# Editing an antibody Fv against the Rho-binding antiterminator

The target was the Rho-binding antiterminator: MKRLKVIIKDQFDKELIALAKVRPMNDHVLELHKSVEHIEIDDEIILPNMDLLYENPKDGKIYKLVGPFSEE

The starting Fv, numbered sequentially along each chain: VH: QVQLVQSGAEVKKPGSSVKVSCKASGGNFRKDIMHWVRQAPGQGLEWMGEITVKIGKTDYNQRFKGRVTITADESTSTAYMELSSLRSEDTAVYYCARSKLFEISGYFDIWGQGTLVTVSS VL: DIVMTQTPLSLSVTPGQPASISCRSSQSLLTINGINLLHWYLQKPGQSPQLLIYEASKRFSGVPDRFSGSGSGTDFTLKISRVEAEDVGVYYCMQSFDDPDTFGQGTKLEIK

Predicted starting complex, target first:
């Protein structure tokens, strides 16, 4: 799947829902956070750094991917 | 209210290139993912690739083996598709279509009118 | 590539009668989030494709309620409860689950 809803967490441990663009190749043995090309939230596209952190350039908020979103 | 208007029909010789334009109006081009889809005469639809306009990121159908280049110009709200090393099999109608960035589904809700490209000797 | 197989490839229907078009994918189109990334388009003669149904079952704005979509996973169906003359054209299913996006071969609907 190339897109899915994910849970992200900011530096203050607040959880948010974002959309993740996932690498189109079959990485089923790798963890999800290694397969994400970027996240999409609040009209921003945010790419991961080498430490798999997502920094919003407009406000400096830093997110970490938690996992796939499930309404359950 | 969003419209996609494409450039006019073209006749090309084998081995040359074609560049088709697709101008968006009535919306927010930066929030678009622009797709290119072709249809050979009497045939079905074939996805060629996309560009995420906000960041310029492209994803291509590997069937075209690097012959396709998709670009976007935000200042003119125009996407482009260039197909090189043309063959007679590339004779088709070329459509642009858009899906919305920040939405999971990736359906194409707006389509251009199509551009006929004819490749003949 | 995800292969999309439509049946039938051609359909001739008396006006006012129902029509049903099947689309089968070579792998599941159901995301972890519970959304089927399968969409239906109609290409009327001489026109660009237009969206009818998205996410397997959701009618796009302005689409008559005689069109409905159903199914999940690998098997999907588009139904027209009462075919009208304006419904003539080629129907395509499309998956947006993985690159490349792929379409079914099309189902040509004609009035007899």
């Amino acid at each position: 799947m190339k897109r899915l809803k994910v849970i992200i967490k900011d530096q203050f441990d607040k959880e948010l829902i974002a959309l993740a663009k996932v690498r189109p190749m079959n990485d089923h043995v790798l963890e999800l956070h290694k397969s994400v090309e970027h996240i999409e939230i609040d009209d921003e596209i945010i790419l991961p750094n080498m430490d798999l952190l997502y920094e919003n350039p407009k406000d400096g908020k830093i997110y970490k991917l938690v996992g796939p979103f499930s309404e359950e | 209210q969003v419209q996609l208007v494409q450039s006019g029909a073209e006749v090309k010789k084998p081995g040359s290139s074609v560049k088709v334009s697709c101008k968006a109006s009535g919306g927010n081009f930066r929030k678009d993912i622009m797709h290119w889809v072709r249809q050979a005469p009497g045939q079905g639809l074939e996805w060629m690739g996309e560009i995420t306009v906000k960041i310029g990121k492209t994803d291509y159908n590997q069937r075209f083996k690097g012959r396709v280049t998709i670009t976007a110009d935000e200042s003119t709200s125009t996407a482009y598709m260039e197909l090189s090393s043309l063959r007679s099999e590339d004779t088709a109608v070329y459509y642009c279509a858009r899906s919305k960035l920040f939405e999971i589904s990736g359906y194409f809700d707006i389509w251009g009118q199509g551009t006929l490209v004819t490749v003949s000797s | 590539d995800i292969v999309m197989t439509q049946t039938p490839l051609s359909l001739s229907v008396t006006p006012g009668q129902p029509a049903s078009i099947s689309c089968r994918s070579s792998q599941s189109l159901l995301t972890i989030n519970g959304i089927n990334l399968l969409h239906w388009y109609l290409q009327k003669p001489g026109q660009s494709p237009q969206l009818l149904i998205y996410e397997a079952s959701k009618r796009f704005s302005g689409v008559p309620d005689r069109f409905s979509g159903s199914g999940s996973g690998t098997d999907f169906t588009l139904k027209i409860s009462r075919v009208e003359a304006e419904d003539v054209g080629v129907y395509y299913c499309m998956q947006s689950f993985d690159d490349p996006d792929t379409f079914g071969q099309g189902t040509k609907l004609e009035i007899k």

Nothing here was measured; every structure and every effect on binding is a computed prediction.

## The heavy-chain side of the interface

The first variant carried heavy I55→P, replacing a CDR-H2 isoleucine that rested against target I45. Predicted affinity was greatly reduced, and the starting design remained the current lead. The variant could not be placed reliably on the target. Proline may have both removed a hydrophobic contact and distorted the loop.

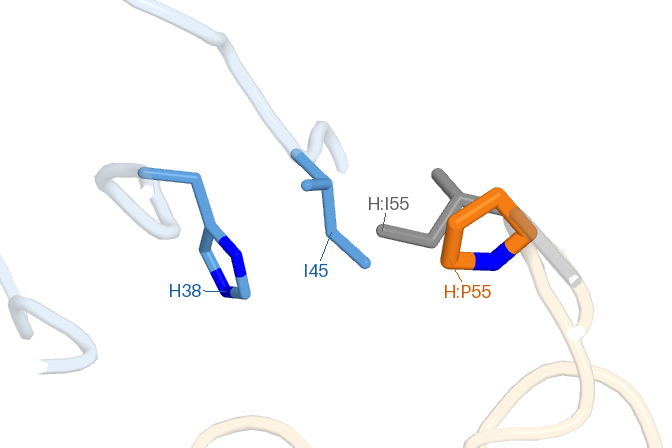
Heavy I55→P near target H38 and I45, with the old side chain gray, the new one orange and target residues blue. Throughout, dashed lines are the polar contacts of just the one model drawn; the text follows the consensus of the predictions, so the two can differ.

Heavy L101→T + heavy I104→W changed two CDR-H3 residues: the leucine lay against target E40 and I45, the isoleucine against target R3, L4 and L19. The computation placed the pair far below the current lead. No dependable binding mode emerged. Threonine offers less hydrophobic surface and tryptophan needs more room, so either could have been responsible.

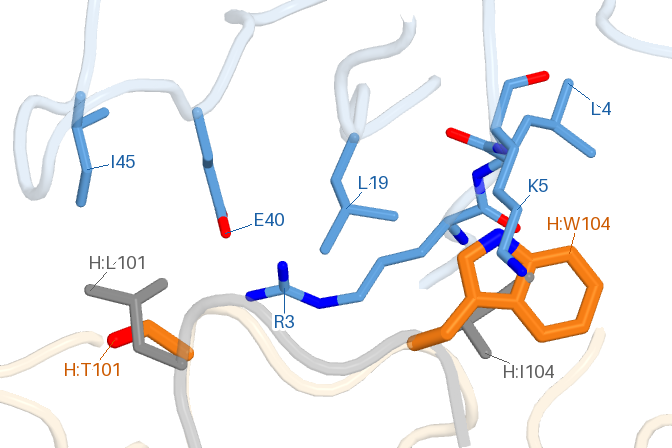
Heavy L101→T + heavy I104→W with target R3, L4, K5, L19, E40 and I45.

Heavy D59→W replaced a CDR-H2 aspartate that formed a salt bridge with target K21 while sitting near the like-charged target E37. This variant was predicted to lose much of its affinity. Its placement was uncertain, but the lost bridge and added bulk plausibly outweighed any relief from repulsion.

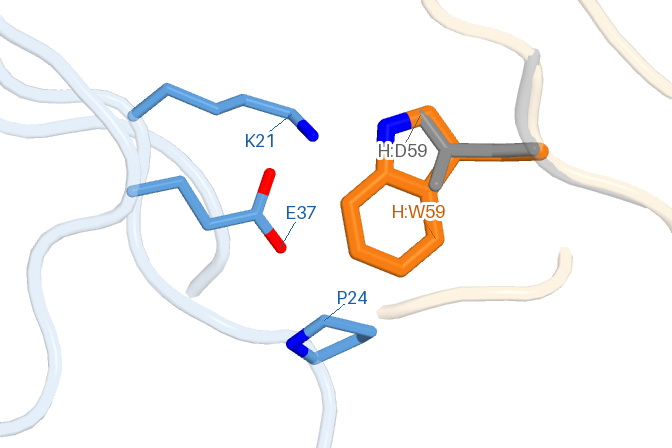
Heavy D59→W, laid onto the earlier design's pose, beside target K21, P24 and E37.

## Around the target's N-terminus

Light T31→N altered a CDR-L1 threonine that only grazed target M1. In modelled binding, it made the Fv superior to the current lead and was carried forward. The asparagine brushed target M1 and R3. Its amide reaches farther than threonine's hydroxyl, but such faint contacts did not really explain the gain.

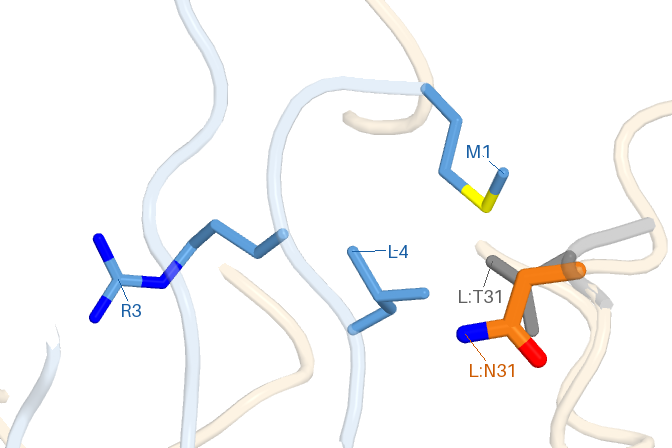
Light T31→N beside target M1, R3 and L4.

Next came light I32→V + light N33→D. The isoleucine lay against target M1 and P68, while the asparagine contacted target L4 and K5 and hydrogen-bonded to the backbone of target K5 and F69. This Fv was predicted to stick worse than the current lead. The valine contacted target M1 and L4, and light N31 gained a hydrogen bond to the backbone of target R3, but the aspartate only skimmed target K5, F69, S70 and E71. The lost backbone bonds at light 33 were a likely cost.

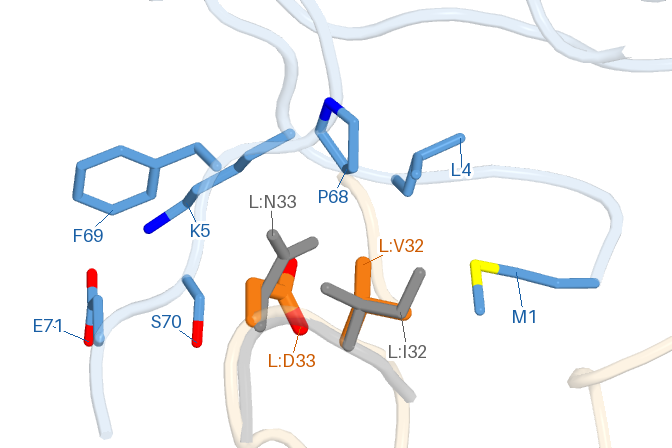
Light I32→V + light N33→D with target M1, L4, K5 and P68 through E71.

Heavy I104→Y + light D98→T replaced the isoleucine lying against target R3, L4 and L19, and a CDR-L3 aspartate that hydrogen-bonded to the backbone of target M1. The expected effect on affinity was detrimental. The tyrosine settled against target L4, K5 and L19, while the threonine hardly reached target M1 and K2. Light N31 gained packing with target M1, but heavy L101 lost its packing with target E40. The missing hydrogen bond, a CDR-H3 nudged by the larger ring, or both could have accounted for it.

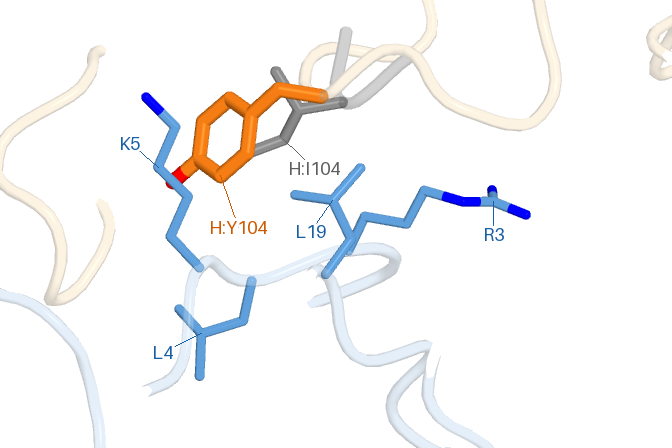
Heavy I104→Y beside target R3, L4, K5 and L19.

Light N33→D was then tried alone, again replacing the amide bonded to the backbone of target K5 and F69. Computed affinity was reduced. The aspartate kept only a glancing contact with target K5, although light N31 gained packing with target M1 and a bond to the backbone of target R3. Asparagine's side chain can donate hydrogen bonds to backbone carbonyls and a carboxylate cannot, which probably mattered in this background.

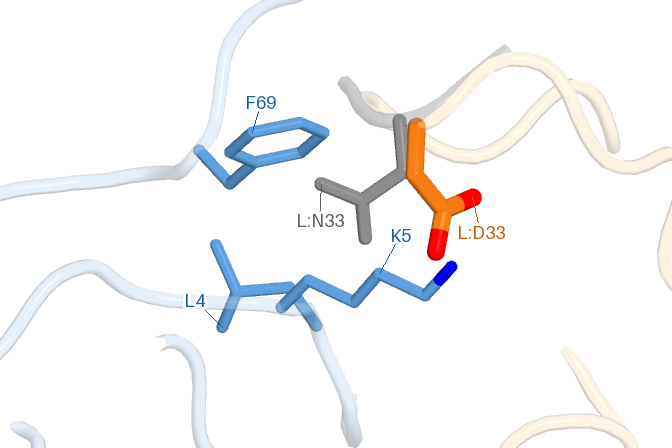
Light N33→D beside target L4, K5 and F69.

The same edit returned in heavy G106→E + light N33→D + light D99→Y. The CDR-H3 glycine had no lasting target contact, the asparagine held the backbone of target K5 and F69, and the CDR-L3 aspartate formed a salt bridge with target K2. The prediction put this variant above the current lead, and all three edits were kept.

Heavy E106 formed salt bridges with target K2 and R3. Light Y99 lay along target K2 and hydrogen-bonded to target K21, and light D33 now packed against target L4 and K5 and bonded to the latter's backbone. Heavy K31 and F102 gained packing with target D43 and I45, respectively. Heavy I104 lost target L4, and heavy D59 lost both its bridge to target K21 and its closeness to target E37. The new salt bridges and the tyrosine plausibly offset an edit that had hurt alone, but this variant did not separate their shares.

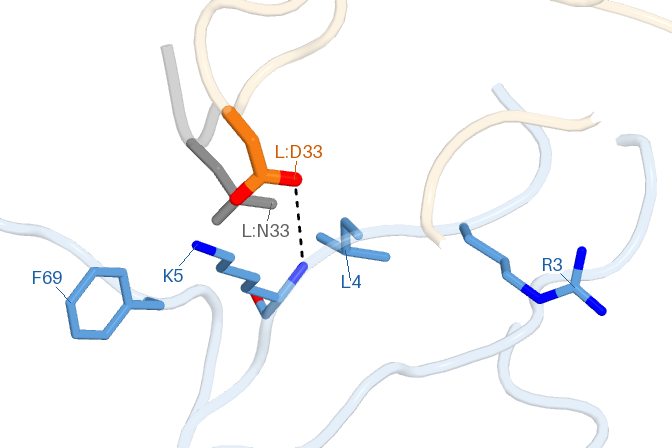
Light N33→D with target R3, L4, K5 and F69.

Light I32→L swapped isomers at a residue then touching target M1 and L4. The variant was expected to keep roughly the affinity of the current lead, and was not adopted. The leucine retained only target M1, while heavy I104 regained target L4, perhaps an even trade of hydrophobic contact.

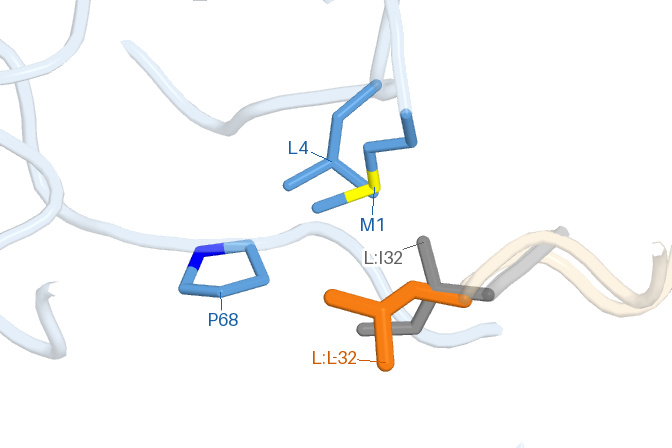
Light I32→L beside target M1, L4 and P68.

## CDR-H3 and the surrounding loops

In heavy F102→V + light I32→L + light Y99→R, the original phenylalanine covered target E40, D43, E44 and I45, and its backbone hydrogen-bonded to that E40. The isoleucine touched target M1 and L4, and the tyrosine engaged target K2 and K21. In predicted binding, these edits made the Fv far inferior to the current lead. No trustworthy complex was obtained. Since light I32→L had been neutral alone, the likelier causes were the shrunken side chain at heavy 102 or an arginine facing the target's lysines.

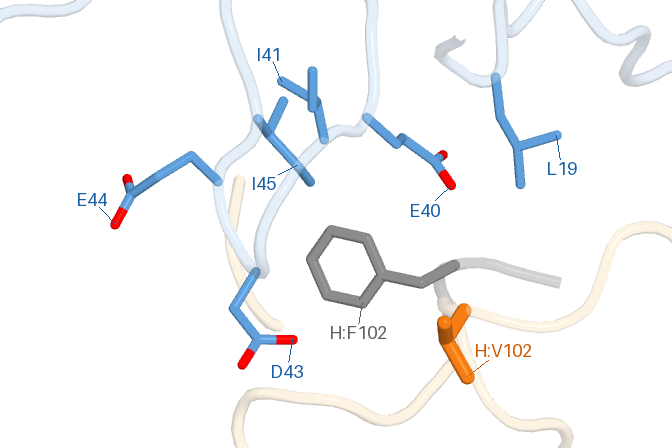
Heavy F102→V, laid onto the earlier design's pose, with target L19, E40, I41, D43, E44 and I45.

Heavy K31→R replaced a CDR-H1 lysine that both packed and formed a salt bridge with target D43. The Fv was modelled as sticking about as well as the current lead, which stayed in place. Arginine kept the bridge without the packing, suggesting that charge mattered more than shape here.

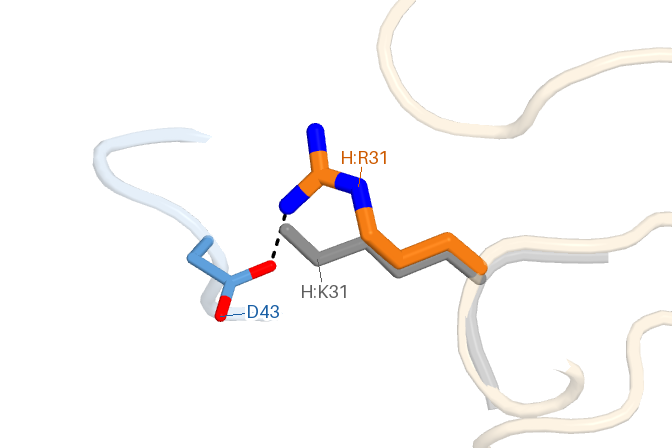
Heavy K31→R beside target D43.

Heavy I33→L + heavy I104→L + light Y99→H came next. Heavy I33 had only brushed target R3, heavy I104 lay against target K5 and L19, and light Y99 engaged target K2 and K21. The computed effect on affinity was severely detrimental. With no reliable placement, contacts could not explain it. Leucine branches differently from isoleucine, and histidine lacks tyrosine's reach, so any of these mild-looking edits might have contributed.

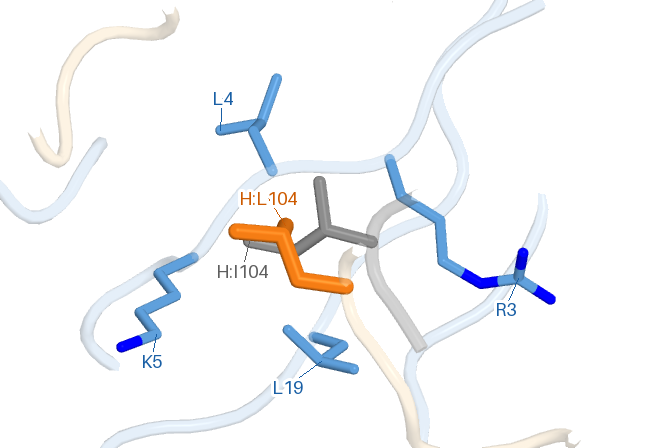
Heavy I104→L beside target R3, L4, K5 and L19.

Heavy E106→Y + light N31→W replaced the glutamate bridging target K2 and R3, and the asparagine that by then contacted target M1 and bonded to the backbone of target R3. Predicted affinity was sharply reduced. The tyrosine merely grazed target R3, and the tryptophan leaned on target L4. Heavy E50 and D59 gained bridges to target K21, but light D33 lost its backbone bond to target K5, and light I32 and heavy K31 lost packing with target M1 and D43, respectively. Both aromatics removed specific polar interactions, so both may have hurt.

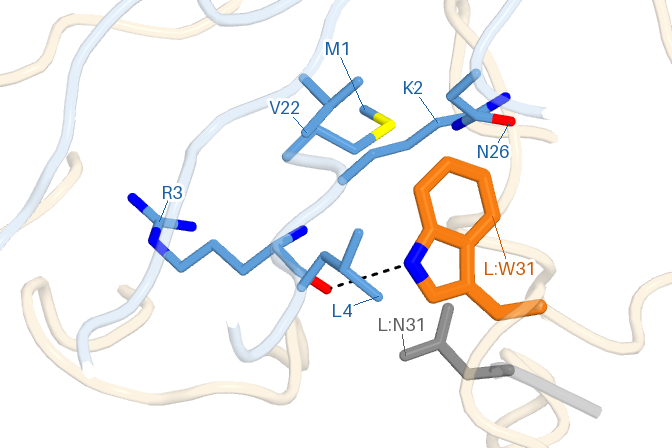
Light N31→W with target M1 through L4, V22 and N26.

Heavy K57→T + heavy E103→S removed a CDR-H2 lysine that bridged to target E37 while lying near target K21, and a CDR-H3 glutamate in faint contact with target R3, L19 and E40. Modelling placed this variant below the current lead. The serine's contacts were equally faint, the threonine made no lasting ones, and heavy D59 regained its bridge to target K21. Losing the bridge to target E37 seemed the likelier cost, though it was not tested alone.

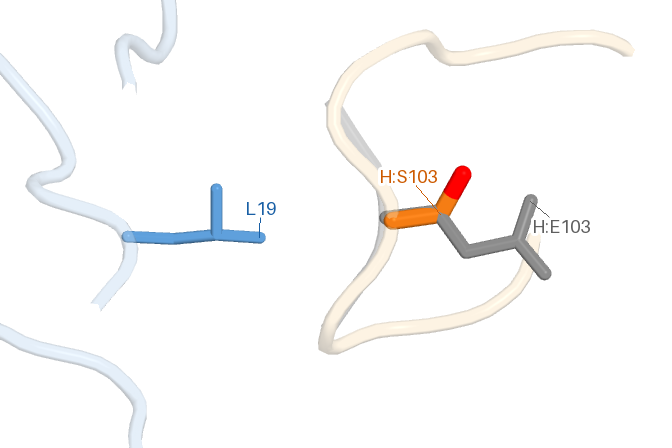
Heavy E103→S beside target L19.

Heavy E103→I + heavy F108→L changed that same loosely engaged glutamate and a CDR-H3 phenylalanine with no persistent target contact. The variant was predicted to gain affinity and became the current lead. The contacts did not show why: the isoleucine still only skimmed target R3, L19 and E40, and the leucine stayed unengaged. A nonpolar residue may have suited the space near target L19 and E40 better than an acid, or either edit may have adjusted the loop.

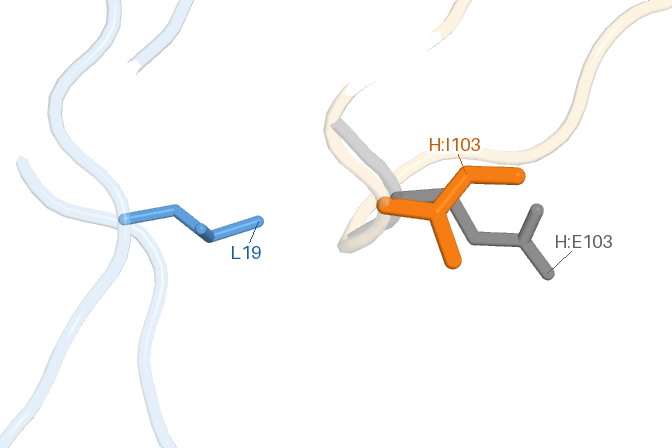
Heavy E103→I beside target L19.

## The light-chain side of the interface

Light Y99→D restored the starting residue in place of a tyrosine that lay against target K2 and K21 and hydrogen-bonded to the latter. In computed binding, this left the Fv far inferior to the current lead. The aspartate recovered its bridge to target K2 and contacted target P24. Heavy D59 again paired with target K21 close to target E37, and light F97 gained a backbone bond with target M1. However, light N31 lost its bond to target R3, and light D33 its packing with target L4. This single edit showed the tyrosine's value in this background, probably because it engaged both lysines and helped seat CDR-L1.

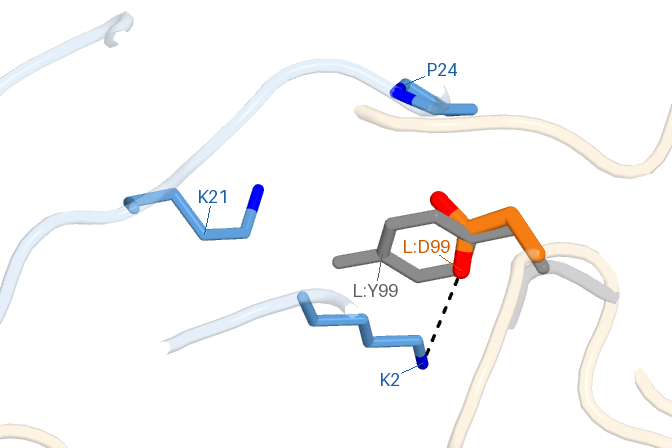
Light Y99→D beside target K2, K21 and P24.

Light N31→F replaced the asparagine that touched target M1 and bonded to the backbone of target R3. This Fv was predicted to stick far worse than the current lead. The ring packed against target M1, R3 and L4, but the hydrogen bond was gone, light I32 lost target M1 and L4, and light D33 lost target L4. As with tryptophan earlier, a bulky residue here appeared to push its neighbors off the target.

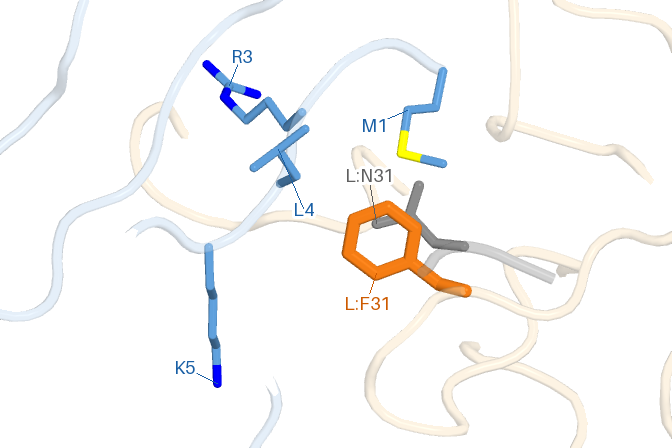
Light N31→F beside target M1, R3, L4 and K5.

## The whole interface

The best design carried heavy E103→I + heavy G106→E + heavy F108→L + light T31→N + light N33→D + light D99→Y. It was predicted to bind far better than the start, with a confidently modelled interface.

Its sequence: VH: QVQLVQSGAEVKKPGSSVKVSCKASGGNFRKDIMHWVRQAPGQGLEWMGEITVKIGKTDYNQRFKGRVTITADESTSTAYMELSSLRSEDTAVYYCARSKLFIISEYLDIWGQGTLVTVSS VL: DIVMTQTPLSLSVTPGQPASISCRSSQSLLNIDGINLLHWYLQKPGQSPQLLIYEASKRFSGVPDRFSGSGSGTDFTLKISRVEAEDVGVYYCMQSFDYPDTFGQGTKLEIK

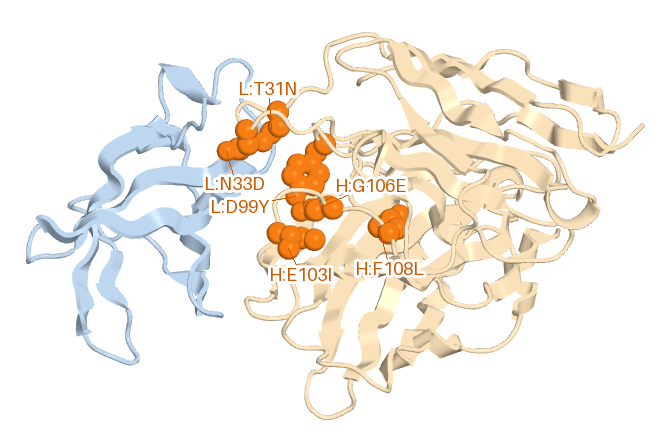
The final complex, with the target pale blue, the binder pale orange and side chains that differ from the start as orange spheres.

At the target's basic N-terminus, the predictions favored a design with acids at heavy 106, facing target K2 and R3, and light 101, facing target K2. Charge pairing was not always best: at light 99, a tyrosine spanning target K2 and K21 far outdid aspartate. Light 31 favored a compact amide, and light N31, D33, F97 and D98 all hydrogen-bonded to the target's backbone. Aspartate at light 33 was a cost alone and succeeded only alongside other edits. Light 32 accepted isoleucine or leucine against target M1.

On the heavy side, the favored design kept hydrophobic I55, L101 and F102 around target I45, and isoleucine at heavy 104 against target L19. Positive side chains flanked them: lysine or arginine at heavy 31 for target D43, and lysine at heavy 57 for target E37. Heavy I103 and L108 were supported only as a pair.

The predictions argued against proline at heavy 55, tryptophan at heavy 59 and large aromatics at light 31. Less certainly, since those edits came in groups, they also disfavored shrinking heavy L101 or F102, reshaping heavy I104, and removing the charge at heavy 57, heavy 106 or light 98.